Q: The target is the FDX-ACB domain of the phenylalanine--tRNA ligase beta subunit from Thermobifida fusca: STYPVATQDVALVVDASVPAAEVEAALREGAGELLESVRLFDVYTGDQVGEGRKSLAYALRLRAHDRTLTVEETNRIKDAAVAAAAERTGAVLR

The starting antibody Fv, numbered sequentially along each chain, is: VH: QITLKESGPTLVKPTQTLTLTCTVSGFSLTSYRVNWIRQPPGKALEWLGVIELDGYTRYNAAFMSRLTITKDNSKNQVVLTMNNMDPVDTATYYCARGSNINGGRFGDYWGQGTLVTVSS VL: DIQMTQSPSSLSASVGDRVTITCKASQDIKHFLAWYQQKPGKAPKLLIYDADTRHTGVPDRFSGSGYGTDFTFTISSLQPEDIATYFCQQYLSIPRTFGQGTKLEIK

Predicted complex (target, then binder):
């Protein structure tokens, strides 16, 4: 694709026992076809997220093959990804 | 042309197991998820579940204990199995392709539906 | 479960009229709402997704709006072929849930 990548970062709080790969799979399922890649880039386990929980930060890279994505489109894709993660893993947007 | 078609028995006795097959054409099951939805006569649609691209399933909790959705990507088939049928399960059963736009979780193309009657 | 309540349950209108149907979610569903048309004996047909976006091939007279809990579906100029039941569906969470439908008739 010659169209630009749109990048969306999300930080999600889950139980410490939830594998990051499971959250990633849910994000991928929810974001759909326009998701080019998802990459975990930070893990935080501190007092701010509470005992027994962790914060996982993912970078979502979104691209259409036929257009430049608008900010609204990328926000809606991010929202869908977060919704799927909540359903599958109990993730809460930080 | 995108099509989905439900097939299977139209009459099932109480306590029996219902098996319905959704045969798809015009798209790949490796690229699109498929939902099962039913509509009891004169009532609202009820979402039963979905099978994702990788085979992960999500079910309506009300049916989860007796519902299984499987698929065979090479045969273009998605199968609904529902155990312990009861007369209240009488409904038209639909399979519907899940849209991939914005990760949408709605049916963009539906099969014609098949009426399943549960009666002695 | 998120309940979807439609209003009205039925309505009668003349060709050319503007028709408005509402759908209320029992909790915030953001933009995760679709509208369908279902003609008697037929499968539902997707009209609007993400609250306000027309599906491919859907005529311009069909539109949707709303965010959160209150959503509106509009037919700007009713045509004879629009006789159908219309219903909304939320897809923020599982189970996906549907409104009970609005039966639209021509006077």
């Amino acid at each position: 694709s010659t169209y630009p990548v749109a990048t969306q970062d999300v930080a999600l709080v889950v139980d410490a026992s939830v594998p990051a790969a499971e959250v990633e799979a849910a994000l991928r399922e929810g974001a759909g076809e326009l998701l080019e890649s998802v990459r975990l880039f930070d893990v935080y386990t501190g007092d701010q997220v509470g005992e027994g929980r962790k914060s996982l930060a993912y970078a979502l890279r979104l691209r259409a093959h036929d257009r430049t994505l608008t900010v609204e489109e990328t926000n809606r894709i991010k929202d869908a990804a977060v919704a799927a993660a909540a359903e599958r893993t109990g993730a809460v947007l930080r | 042309q995108i099509t989905l078609k439900e097939s299977g028995p139209t009459l099932v006795k109480p306590t029996q197991t219902l098996t319905l097959t959704c045969t798809v054409s015009g798209f790949s099951l490796t690229s699109y998820r498929v939902n099962w939805i039913r509509q009891p006569p004169g009532k609202a649609l009820e979402w039963l579940g979905v099978i994702e691209l990788d085979g992960y399933t999500r079910y309506n909790a009300a049916f989860m204990s007796r519902l299984t959705i499987t698929k065979d990507n090479s045969k273009n088939q998605v199968v609904l199995t529902m155990n312990n049928m009861d007369p209240v399960d009488t409904a038209t059963y639909y399979c519907a392709r899940g849209s991939n736009i914005n990760g949408g979780r709605f049916g963009d193309y539906w099969g014609q539906g098949t009426l399943v009657t549960v009666s002695s | 479960d998120i309940q979807m309540t439609q209003s009205p349950s039925s309505l009668s209108a003349s060709v050319g009229d503007r028709v408005t149907i509402t759908c209320k979610a029992s909790q915030d569903i953001k933009h995760f709402l679709a509208w369908y048309q279902q003609k008697p004996g037929k499968a539902p047909k997707l009209l609007i997704y993400d609250a306000d976006t027309r599906h491919t091939g859907v005529p311009d007279r069909f539109s949707g709006s709303g965010y959160g809990t209150d959503f509106t579906f509009t037919i700007s100029s009713l045509q004879p072929e629009d006789i159908a039941t219309y219903f909304c569906q939320q897809y923020l969470s599982i189970p996906r849930t549907f409104g009970q439908g609005t039966k639209l008739e021509i006077k």

A: All structures and binding effects here are computed rather than measured, and may be mistaken.

Q: Is binding preserved, improved or reduced following heavy I101K?

A: Preserved, by prediction. The CDR-H3 isoleucine has no steady target contact, and lysine only grazes target Glu33. The starting design remains the template, the best design so far, on which each trial builds.

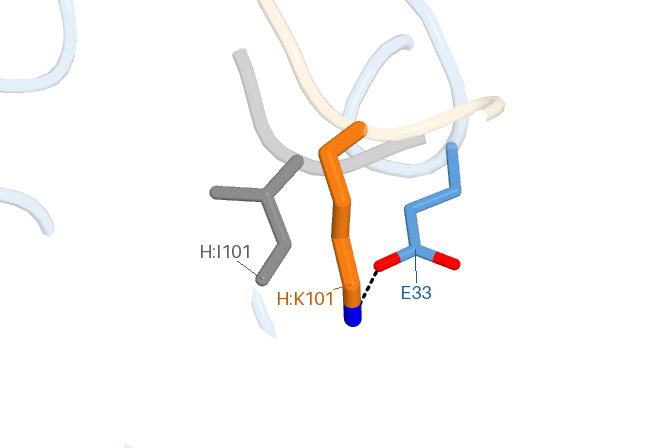
Heavy I101K and target Glu33, with the old side chain gray, the new one orange and the target blue. These views use one predicted model apiece and draw its polar contacts as dashes; the discussion ignores those that don't recur across predictions.

Q: True or false: heavy R58A with light D52E and R96E would cost some binding.

A: True, the predicted loss is large, and the variant cannot be placed reliably. In the template, light Asp52 and Arg96 form salt bridges with target Arg76 and Glu87 respectively, while heavy Arg58 lies near target Arg88. An acid facing target Glu87 may be repelled, but no edit is isolated.

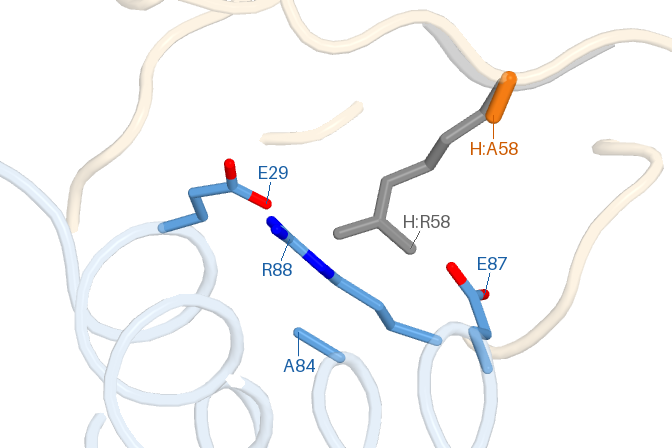
Heavy R58A, laid onto the template's pose, with target Glu87 and Arg88.

Q: If the binder carried light S93T, would binding get stronger?

A: No, it is expected to stay about the same. Either small hydroxyl side chain in CDR-L3 only brushes target Glu87.

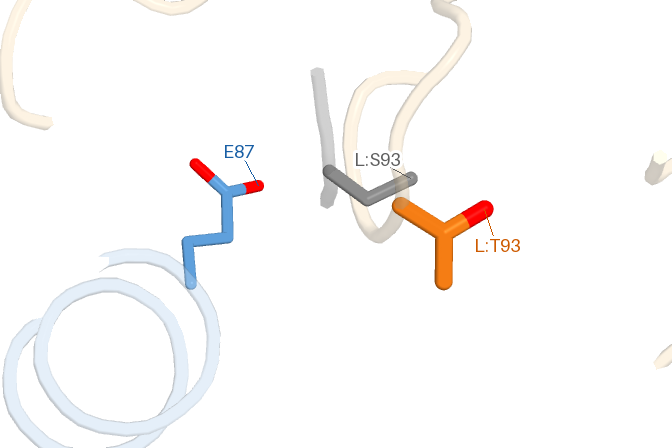
Light S93T with target Glu87.

Q: After heavy N100K, does the binder attach better?

A: No, it is modelled as attaching about as before. Asparagine rests against target Glu33, whereas lysine only skims it and target Gly32, forming no salt bridge there.

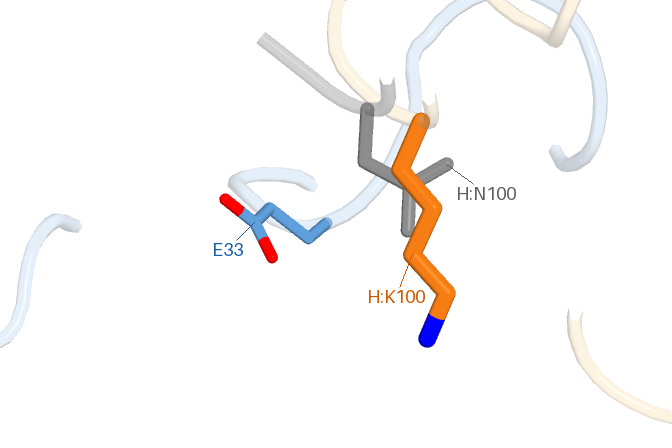
Heavy N100K with target Glu33.

Q: Does light R96Y weaken or strengthen the grip?

A: It strengthens the predicted grip and enters the template. This CDR-L3 position trades a salt bridge with target Glu87 for a hydrogen bond and packing against the same residue. A ring tipped with a hydroxyl may suit that glutamate better than a flexible, charged chain.

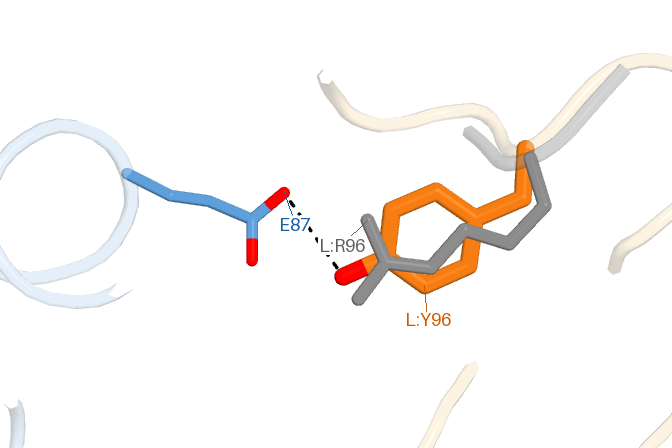
Light R96Y with target Glu87.

Q: Does heavy N102L reduce the hold on the target?

A: No, the computed hold is essentially unaffected, and the template stays. Leucine lies against target Ile77 as asparagine does, so extra hydrophobicity here brings no evident gain.

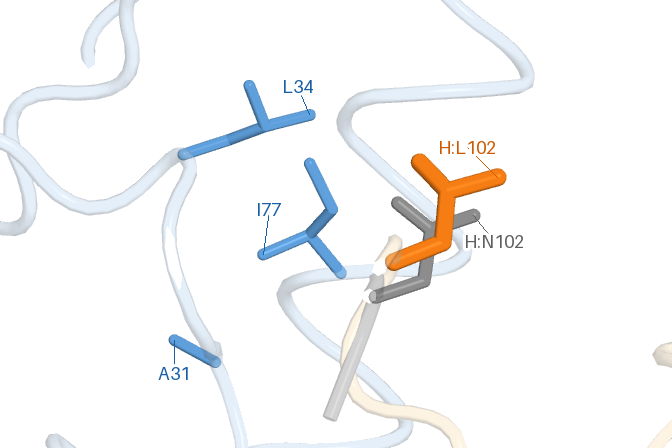
Heavy N102L with target Ala31, Leu34 and Ile77.

Q: Is binding preserved, improved or reduced following heavy N102F with light Y96N?

A: Reduced, in the prediction. Heavy Phe102 meets target Glu73 instead of Ile77, and light Asn96 loses tyrosine's hydrogen bond and packing with target Glu87. Asparagine may be too short to reach, though either edit could be responsible.

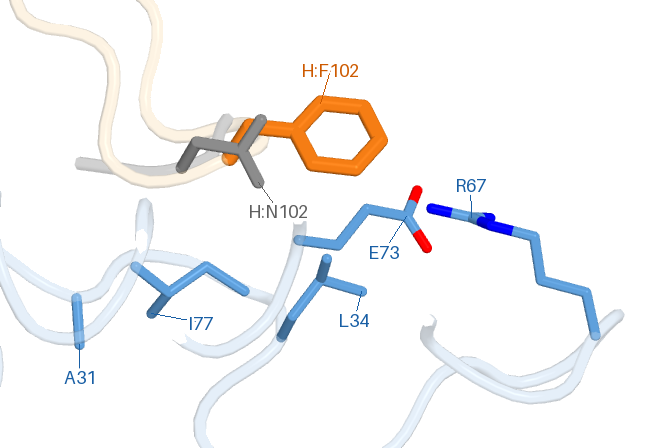
Heavy N102F with target Glu73 and Ile77.

Q: True or false: heavy R33Q would cost some binding.

A: False; predicted binding is retained, and the template is unchanged. The CDR-H1 arginine hydrogen-bonds to the backbone of target Glu29, and glutamine also bonds to that residue. A neutral polar group seems sufficient in this setting.

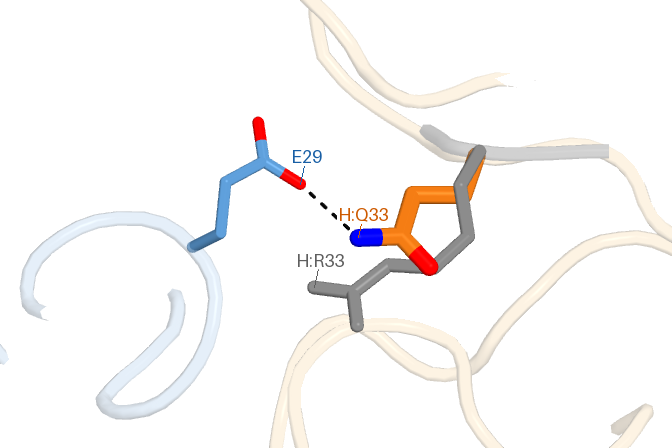
Heavy R33Q with target Glu29.

Q: If the binder carried heavy E52W and Y56F, would binding get stronger?

A: Yes, it is predicted to, and both CDR-H2 edits join the template. Heavy Glu52 sits against target Glu29, acid beside acid, whereas tryptophan spreads across target Ala26, Glu29, Ala84, Glu87 and Arg88. Heavy Phe56 keeps tyrosine's contact with target Arg88, and heavy Arg33 gains a salt bridge to target Glu87. Less repulsion and broader packing plausibly explain the gain, although the edits are not separated.

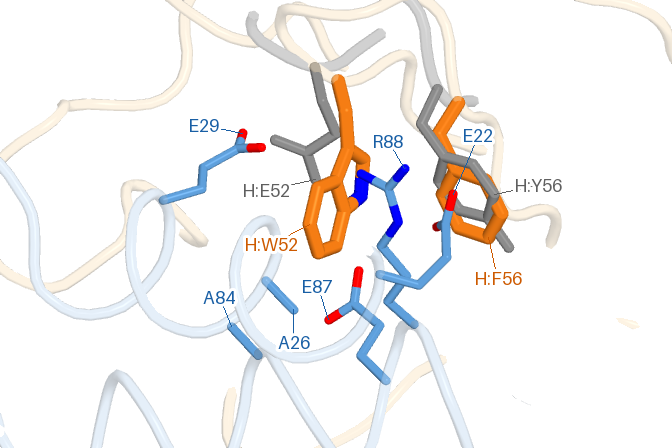
Heavy E52W and Y56F with target Ala26, Glu29, Ala84, Glu87 and Arg88.

Q: After heavy R58G and R105Y with light L92D, does the binder attach better?

A: No, modelled attachment is far poorer. Heavy Gly58 loses arginine's hydrogen bonds to the backbone of target Glu87 and Arg88. Heavy Tyr105 meets target Ala84, giving up a bond to the target's Ala80 backbone and contact with Ala83. Light Asp92 brings an acid near target Glu87. Any of these could contribute.

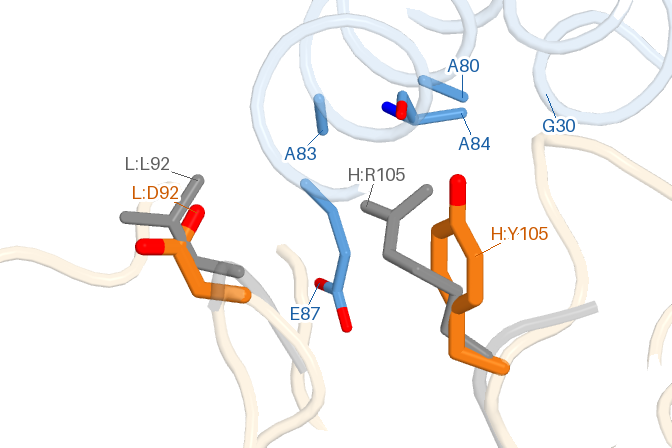
Heavy R105Y and light L92D with target Ala80, Ala83, Ala84 and Glu87.

Q: Does light H31E weaken or strengthen the grip?

A: Neither, by prediction, so histidine stays. Both CDR-L1 residues lie against target Arg76 and Asp79. Glutamate's repulsion by that aspartate may be offset by a new hydrogen bond from light Thr53 to target Arg76.

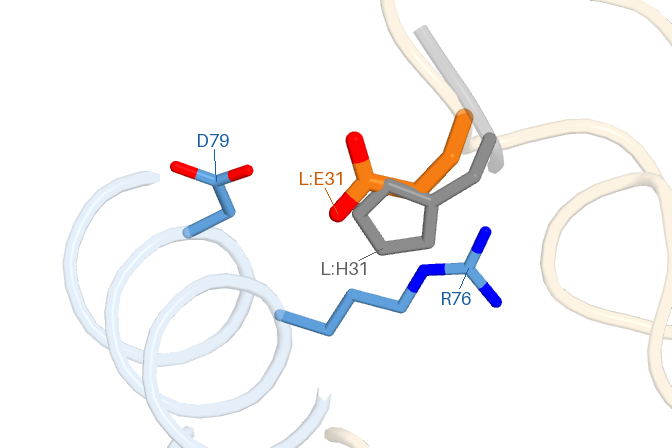
Light H31E with target Arg76 and Asp79.

Q: Does heavy D54I with light Y96F reduce the hold?

A: Yes, the computed hold falls sharply. Heavy Ile54 loses aspartate's salt bridge to target Arg88, and light Phe96 lacks the hydroxyl that bonds to target Glu87. Both keep only glancing contact, suggesting that at least one of these polar links matters.

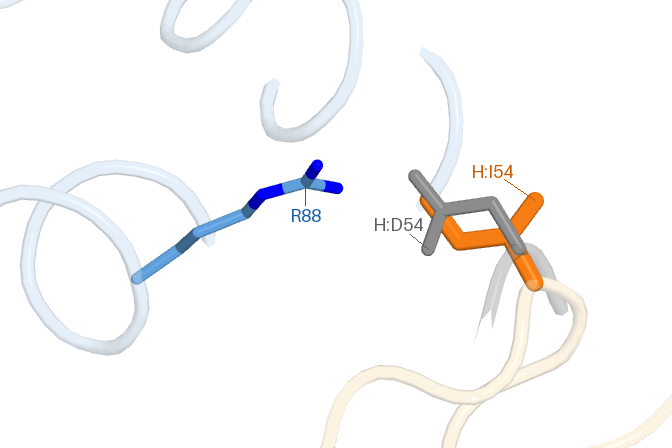
Heavy D54I with target Arg88.

Q: Is binding preserved, improved or reduced following heavy W52I, N102F and R105W?

A: Greatly reduced, in the prediction, with no dependable pose to show new contacts. The edits remove heavy Trp52's broad ring and heavy Arg105's bond to the target Ala80 backbone, while adding bulk to CDR-H3. Lost packing and crowding are both possible causes.

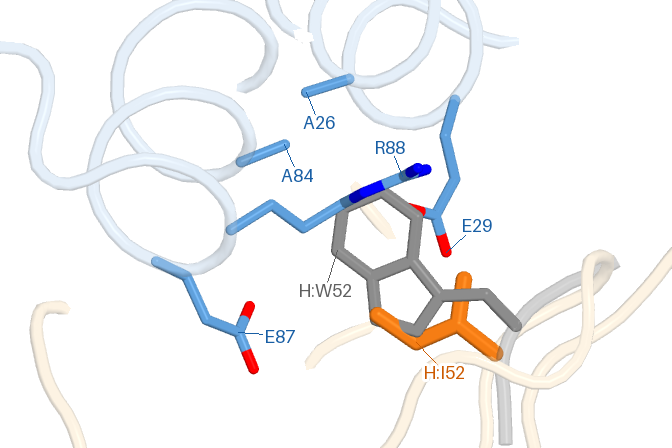
Heavy W52I with target Glu29, Glu87 and Arg88.

Q: True or false: heavy V50K and R58N with light K30Y would cost some binding.

A: True, much of the predicted binding is lost. Heavy Lys50 gains a salt bridge to target Glu87, while heavy Asn58 keeps the bond to that residue's backbone but loses the one to target Arg88. Light Tyr30, like lysine, only brushes target Asp79. These contacts do not readily explain so large a drop.

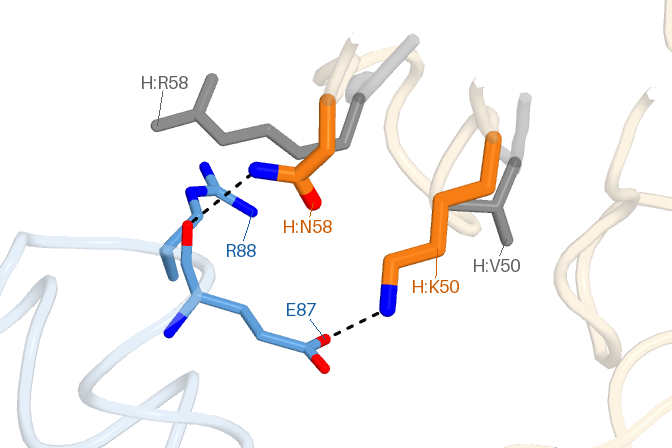
Heavy R58N and V50K with target Glu87 and Arg88.

Q: If the binder carried heavy R33L, G103I and R105G, would binding get stronger?

A: No, it is expected to weaken greatly, and its placement is uncertain. Leucine cannot form heavy Arg33's salt bridges to target Glu29 and Glu87, and glycine removes the side chain reaching target Ala80 and Ala83. Isoleucine might also disturb heavy Gly103's backbone bond to target Gly30.

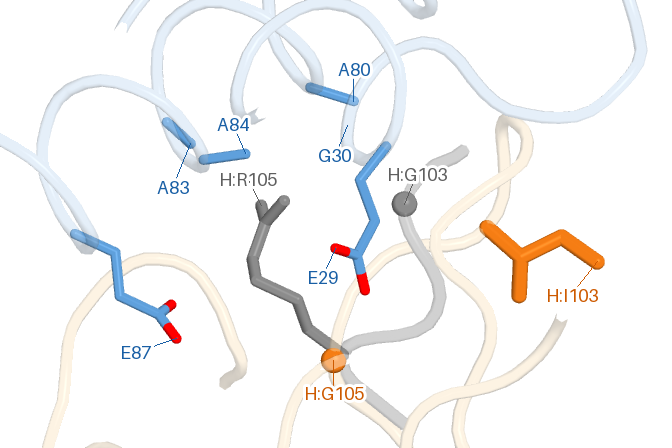
Heavy G103I and R105G, laid onto the template's pose, with target Gly30, Ala80 and Ala83.

Q: After heavy N102S, does the binder attach better?

A: No, modelled attachment is about as before, so asparagine stays. Both residues only skim target Gly30 and Ala80, suggesting that this side chain contributes little.

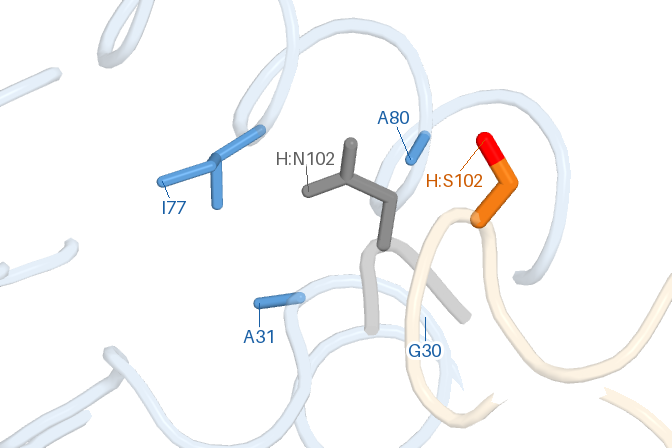
Heavy N102S with target Gly30, Ala31, Ile77 and Ala80.

Q: Do heavy R33K and N100P with light I94L weaken or strengthen the grip?

A: They strengthen the predicted grip, and all enter the template. Heavy Lys33 keeps the salt bridges to target Glu29 and Glu87, and light Leu94 still rests against the latter. Heavy Pro100 loses asparagine's faint target contacts but might stiffen CDR-H3. Elsewhere, heavy Trp52 trades some packing for a hydrogen bond to target Glu29, and heavy Arg105 gains contact with target Glu87. No single edit can be credited.

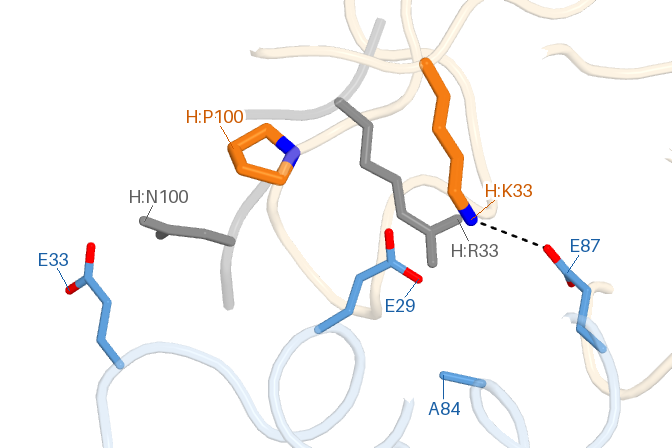
Heavy R33K and N100P with target Glu29, Glu33 and Glu87.

Q: Do heavy W52Y and N102V reduce the hold?

A: Yes, the computed hold is reduced. Heavy Tyr52 stays against target Arg88 but hydrogen-bonds to target Glu87 instead of Glu29, while heavy Val102 settles against target Ala80. Light Tyr96 also stops packing against target Glu87. The smaller ring may fit less well, but valine's share is unknown.

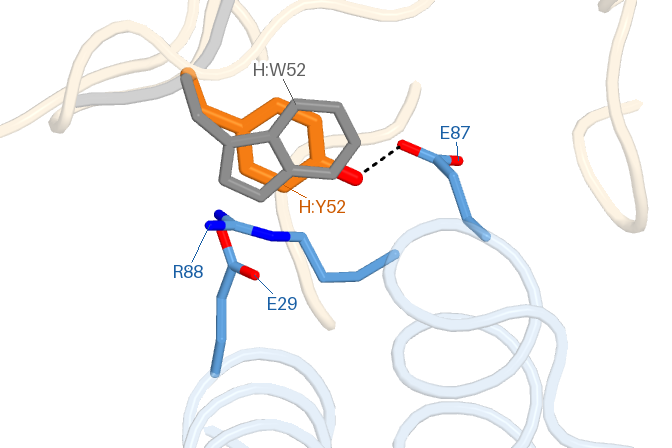
Heavy W52Y with target Glu29, Glu87 and Arg88.

Q: Which design is best overall?

A: The template carrying heavy R33K, E52W, Y56F and N100P with light I94L and R96Y. Its predicted binding is far better than the start's, and its interface is confidently modelled: VH: QITLKESGPTLVKPTQTLTLTCTVSGFSLTSYKVNWIRQPPGKALEWLGVIWLDGFTRYNAAFMSRLTITKDNSKNQVVLTMNNMDPVDTATYYCARGSPINGGRFGDYWGQGTLVTVSS VL: DIQMTQSPSSLSASVGDRVTITCKASQDIKHFLAWYQQKPGKAPKLLIYDADTRHTGVPDRFSGSGYGTDFTFTISSLQPEDIATYFCQQYLSLPYTFGQGTKLEIK

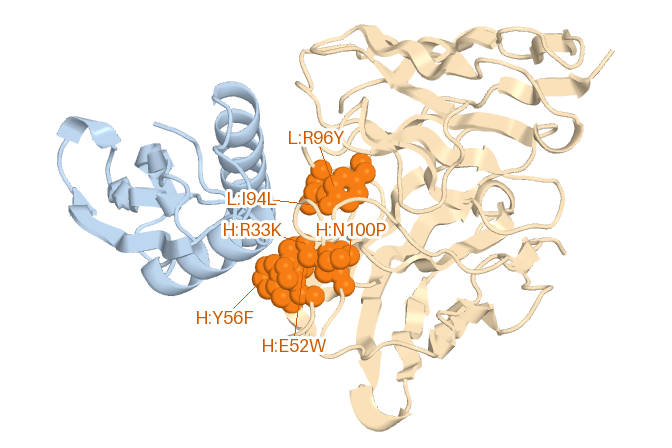
The whole final complex, with the target pale blue, the binder pale orange and side chains that differ from the start as orange spheres.

Q: What does this target want from a binder?

A: The predictions favor aromatic packing combined with matched polar groups around target Glu29, Glu87 and Arg88. On the heavy chain, that means a broad ring at Trp52, another at Phe56, an acid at Asp54, a positive charge or hydrogen-bond donor at position 33, and Arg58 reaching the target's backbone. Light Tyr96 facing target Glu87 is the one gain traced to a single edit. Heavy Arg105 and light Phe32 cover target Ala83, while light Lys30 and Asp52 pair with target Asp79 and Arg76 respectively.

Single edits at heavy 100 to 102 and light 31 and 93 make little predicted difference. The predictions disfavor shrinking heavy Trp52, replacing heavy Arg58 or Arg105, and stripping the polar groups from heavy Asp54 and light Tyr96, though each warning rests on combined edits.